Scientist: A tryptophan sits in a loop of this site, between a glycine and a phenylalanine. The target is a DUF4326 domain-containing protein from Streptomyces, and the binder is a nanobody, numbered sequentially along its chain.

Target: MSQTRIQRKRTPGWRLADATTNPLGAVIVSRPSRFGNPFTIKDAIEAEWSDPHSACAEMYGEWLRVGTEGGWFNETYRIGKQAFDRRRVLADLHLLRGKDLACTCPLDKPCHADVLLKLANQPEGVA

Starting nanobody: QVQLQESGGGLVQAGGSLRLSCAASGNTLSRLPAGWYRQAPGKEREFVAGIFLDGTNYADSVKGRFTISRDNAKNTVYLQMNSLKPEDTAVYYCAAYDIMKRLSYWGQGTQVTVSS

The predicted pose of the binder on its target:
Amino acid sequence: MSQTRIQRKRTPGWRLADATTNPLGAVIVSRPSRFGNPFTIKDAIEAEWSDPHSACAEMYGEWLRVGTEGGWFNETYRIGKQAFDRRRVLADLHLLRGKDLACTCPLDKPCHADVLLKLANQPEGVA
Amino acid sequence: QVQLQESGGGLVQAGGSLRLSCAASGNTLSRLPAGWYRQAPGKEREFVAGIFLDGTNYADSVKGRFTISRDNAKNTVYLQMNSLKPEDTAVYYCAAYDIMKRLSYWGQGTQVTVSS
């Protein structure tokens, strides 16, 4: 059984439980989940990135990898009243292991869920 | 390629203030984590302050005295340095981190000298 990315849809009647065949289930990782990406498509477009979806996924991955080392990133970023905390994500990665991950991004576009799939399913003992 | 140019350094008496500017060309600073580093003679380069999105960071030695900010319209990052001390004497470098290439870009540096 392989965990995979699924697209969360906004259509009436859509349910997470219907979108997955994974016996371990699925988790929504889009905002407002604590696993949401604080680096938004809107921000990437305003900063004039040519591939906003890739930029947001790479920012998310690099944020989790580097953290505050060297002063480049903060531990926490905010969207409205919601804070997204790097330490909380890393501490809770175990909750995602083996499960399908749902986000609203089209499946043919890069997404921070791809980063989470990789990180949550690393072999035990890999840093 | 990103080119960074610092300005605003100089000689100032202890307790005084300076404002450093870092103008970028070749890329937009709002796309990149950016910051200020300094190097005193005989010492290693050290982090001073950083900015990315809504987040700022400061070295403990400058908290409460230095403020980093940016003006996206001017593609410029600033460092407001207040309550300067002789130990703040250093060459100050502007830097930016290209997340996609995992490479850092550095300016040429601007000298700040704080006399007692």

How do they meet?

Colleague: That tryptophan, the target's Trp72, lies against the binder's Pro33, Tyr37, Ala95 and Tyr97. CDR2 covers the target's Phe39, Phe73 and Tyr77, while CDR3 reaches a helix bearing Glu58, Met59 and Glu62. Every structure and outcome here is computed rather than measured.

Scientist: Each round is compared with the parent sequence, the best design so far. Does F52I make a stronger binder or a weaker one?

Colleague: A weaker one, by prediction. The binder's Phe52, in CDR2, nestles among the target's Phe39, Phe73 and Tyr77. With isoleucine, no reliable pose emerges. A short, branched side chain probably fills this aromatic patch less well than a flat ring.

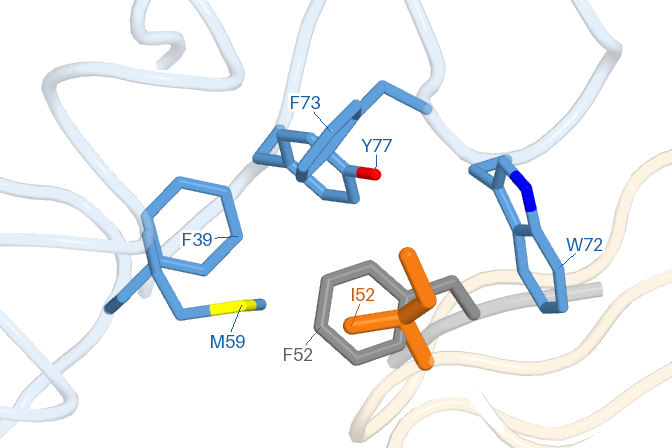
F52I beside the target's Phe39, Phe73 and Tyr77, with the old side chain gray, the new one orange and target residues blue. In every panel, a dashed line is a polar contact in that particular model; the text goes by what most predictions agree on, which may be fewer bonds.

Scientist: Suppose I claim N57D binds better. Agree or disagree?

Colleague: Disagree; it is predicted to bind far worse. Asn57 in CDR2 hydrogen-bonds to the target's Asn74 and the backbone of Phe73. Aspartate keeps the shape but loses the amide hydrogen donor and adds a charge, which may be why the docking becomes uncertain.

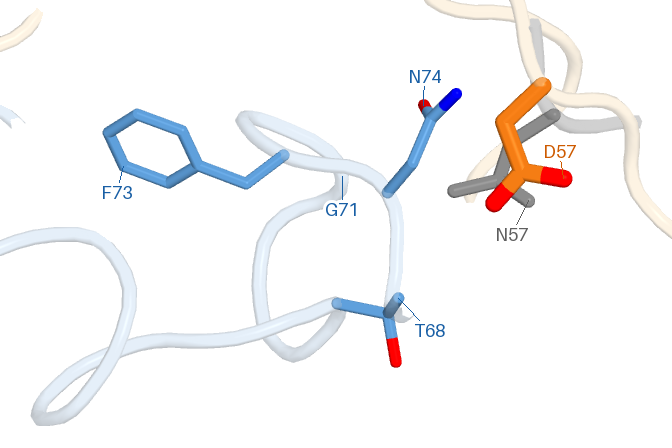
N57D with the target's Phe73 and Asn74.

Scientist: With Y97Q, does the nanobody hold on as well as before?

Colleague: No, its predicted hold is much weaker. Tyr97 in CDR3 hydrogen-bonds to the target's Glu62 and rests against Trp72. Glutamine could still offer a hydrogen bond, but it has no ring, and the variant finds no convincing placement.

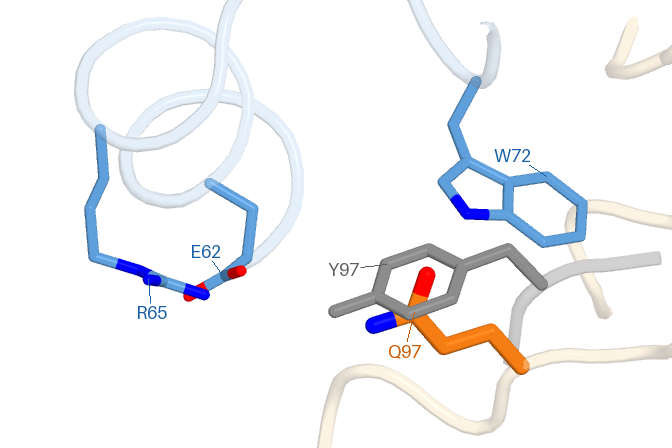
Y97Q with the target's Glu62, Arg65 and Trp72.

Scientist: How would R31D change the interaction?

Colleague: It is expected to weaken it greatly. Arg31 in CDR1 touches the target's Ala47, and with aspartate the complex is no longer well defined. That contact alone explains little, but a negative charge near the target's Glu48 could be repelled.

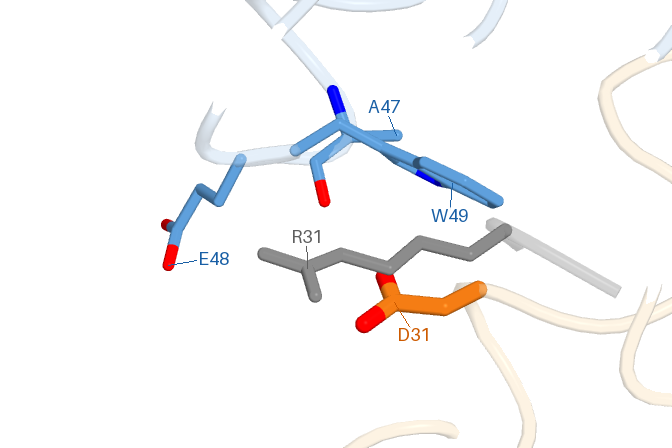
R31D with the target's Ala47, Glu48 and Trp49.

Scientist: Is Y97L stronger or weaker than the parent sequence?

Colleague: Weaker in the prediction, though less drastically than Y97Q. Leucine cannot make tyrosine's hydrogen bond to the target's Glu62, and its pose is uncertain too. The milder loss suggests that hydrophobic bulk beside the target's Trp72 does part of the job.

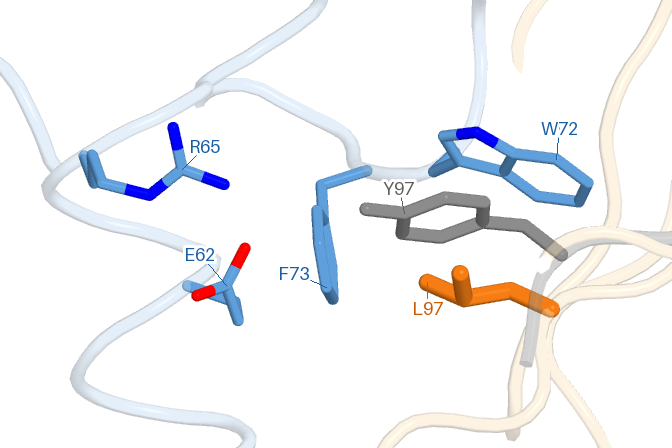
Y97L with the target's Glu62, Trp72 and Phe73.

Scientist: Say F52Y is a better binder. Do you agree?

Colleague: I disagree; modelled binding is worse, with no dependable pose. The ring remains, but its new hydroxyl may be crowded or lack a partner among the target's Phe39, Phe73 and Tyr77. Together with F52I, this suggests the patch prefers a plain aromatic ring.

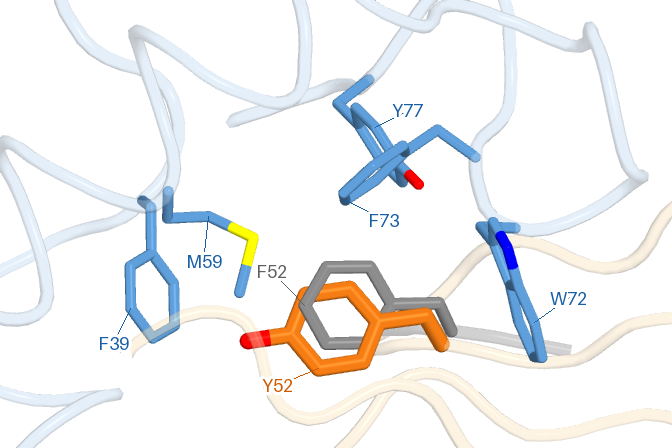
F52Y with the target's Phe39, Phe73 and Tyr77.

Scientist: Does G35Y keep its grip?

Colleague: No, the computed grip is far poorer. Gly35, at the end of CDR1, only grazes the target's Trp72, and the tyrosine variant has no clear binding arrangement. Glycine probably leaves room for the tryptophan that a large side chain would take away.

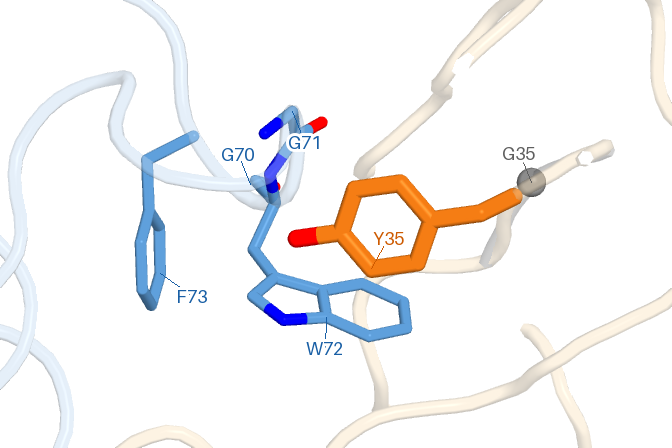
G35Y laid onto the earlier design's pose, with the target's Gly71, Trp72 and Phe73.

Scientist: What would G55D do to the interaction?

Colleague: It is predicted to strengthen it greatly, so it becomes the parent sequence. Gly55 in CDR2 just brushes the target's Asn74 and Tyr77, whereas aspartate sits against Tyr77. Elsewhere, the binder's Phe52 gains contact with the target's Met59, and its Tyr97 gains a hydrogen bond to the target's Arg65. The binder's Leu53 lets go of Tyr77, and its Thr56 loses a backbone hydrogen bond to Asn74. Aspartate forms no salt bridge, so the benefit may come from the interface reseating itself.

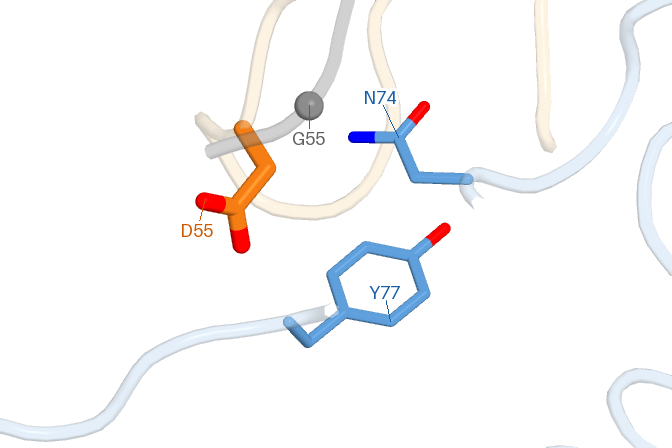
G55D with the target's Asn74 and Tyr77.

Scientist: Which describes T56I on that new parent, stronger or weaker?

Colleague: Much weaker, the prediction says. Thr56 in CDR2 now hardly reaches the target's Asn74, and isoleucine makes no consistent contact. The contacts don't explain so large a loss; perhaps threonine helps shape the loop.

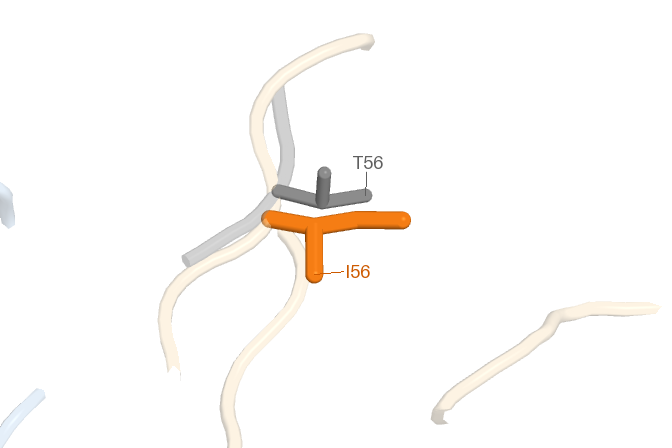
T56I, with no target residue close enough to be drawn.

Scientist: My next claim is that R31Q binds better. Agree?

Colleague: Agreed, it is predicted to bind better, and it is carried forward alongside G55D. In the parent, the binder's Arg31 now hydrogen-bonds to the backbone of the target's Glu48 and leans on Trp49. Glutamine keeps both contacts and adds one with the target's Ala47. Given R31D, I infer that this spot suits a neutral hydrogen-bonding side chain, needs no positive charge and dislikes a negative one.

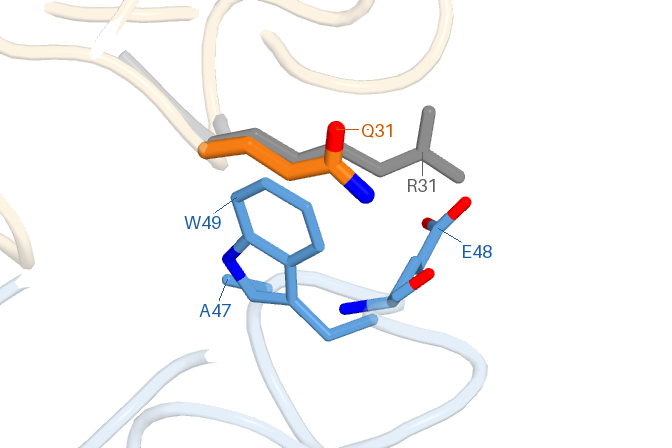
R31Q with the target's Ala47, Glu48 and Trp49.

Scientist: Does S30R hold on as well as that parent?

Colleague: Yes, about as well in the prediction, so the parent stays. Ser30 in CDR1 touches the target's Ala47 and hydrogen-bonds to its backbone. Arginine still touches Ala47, bonds instead to the backbone of the target's Glu46, and forms a salt bridge with Glu48. That bridge may only repay the cost of pulling charges from water and pinning a flexible side chain.

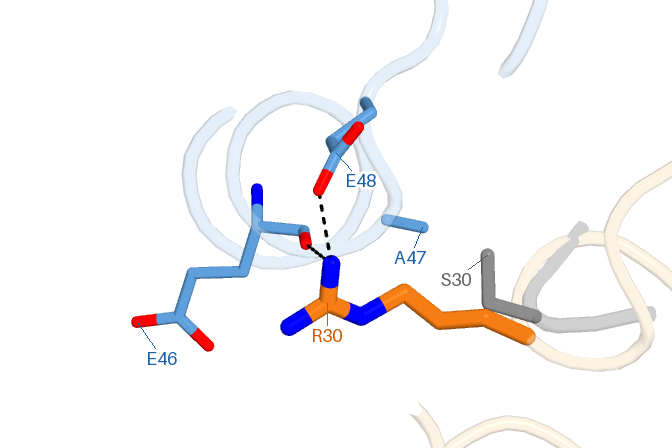
S30R with the target's Glu46, Ala47 and Glu48.

Scientist: How would S104P affect things?

Colleague: It is expected to weaken binding. Serine and proline at this CDR3 position both touch the target's Trp72, but the binder's Arg102 loses its packing against the target's Arg65. Proline restricts the backbone and removes its amide hydrogen, which could distort the loop.

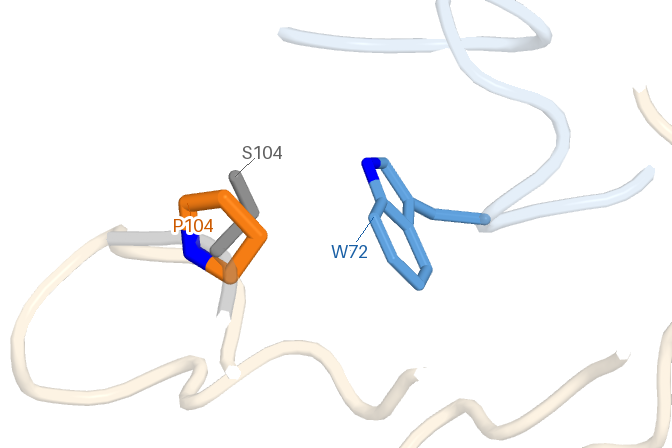
S104P with the target's Trp72.

Scientist: Is I99E the stronger binder or the weaker?

Colleague: The weaker by far, as modelled. Ile99 in CDR3 tucks against the target's Glu58, Met59, Glu62 and Phe73. With glutamate there is no trustworthy pose, plausibly because it gives up nonpolar contact and puts a negative charge between two others.

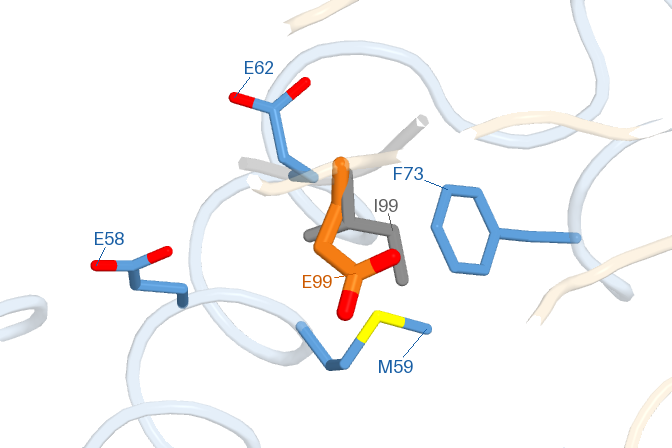
I99E with the target's Glu58, Met59, Glu62 and Phe73.

Scientist: Would you agree that T28N binds better?

Colleague: No, predicted binding is about equal, and the mutation isn't kept. Thr28 in CDR1 skims the target's Ala47, and asparagine skims Ala47 and Glu48. Swapping small polar residues at the rim seems to matter little.

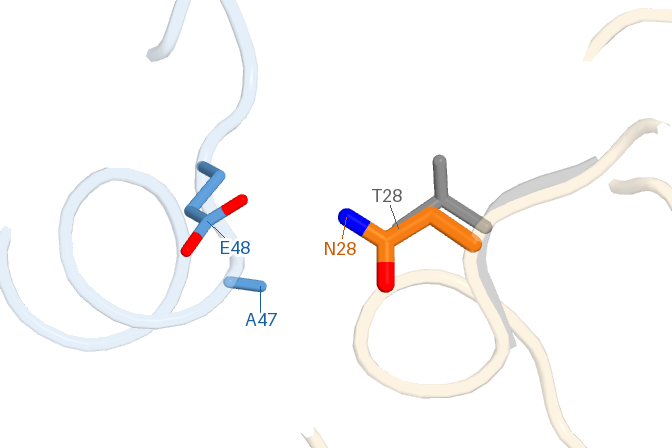
T28N with the target's Ala47 and Glu48.

Scientist: Does Y97G hold on as well as the parent?

Colleague: No, it is computed to hold far less well. The binder's Tyr97 here hydrogen-bonds to the target's Glu62 and Arg65 and lies against Trp72 and Phe73. Glycine removes that whole side chain and leaves the pose unresolved. As with glutamine and leucine, the likely lesson is that this position needs both ring and hydroxyl.

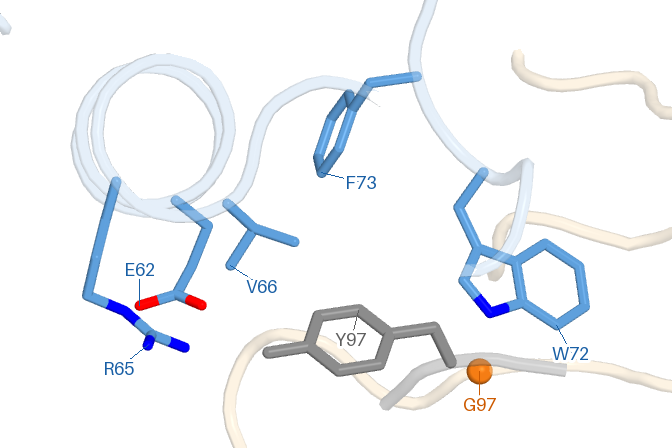
Y97G with the target's Glu62, Arg65, Trp72 and Phe73.

Scientist: Which design comes out best overall?

Colleague: R31Q/G55D, which has a confidently modelled interface and is predicted to bind far better than the start.

Final nanobody: QVQLQESGGGLVQAGGSLRLSCAASGNTLSQLPAGWYRQAPGKEREFVAGIFLDDTNYADSVKGRFTISRDNAKNTVYLQMNSLKPEDTAVYYCAAYDIMKRLSYWGQGTQVTVSS

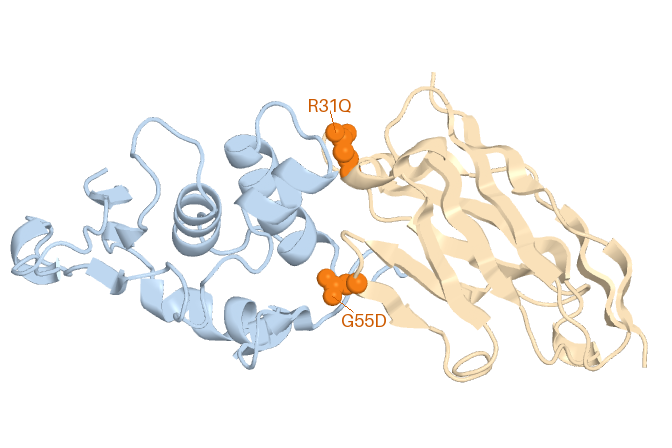
The whole final complex, with the target pale blue, the binder pale orange and the R31Q/G55D side chains as orange spheres.

Scientist: So what does this target want from a binder?

Colleague: The predictions favor a close fit around its Trp72 and Phe73, with the binder's Gly35 leaving room and its Tyr97 combining aromatic contact with hydrogen bonds to the target's Glu62 and Arg65. They favor phenylalanine at binder position 52 against the target's Phe39, Met59 and Phe73, and nonpolar Ile99 against the helix. At the edges, they prefer the binder's Gln31 by the target's Trp49 and its Asp55 by the target's Tyr77.

On the binder, Thr56 and Asn57 are worth keeping, though neither makes a clear contact in the final model, while positions 28 and 30 tolerate the swaps tried. The predictions argue against negative charge at 31, 57 or 99, bulk at 35, isoleucine at 56 and proline at 104.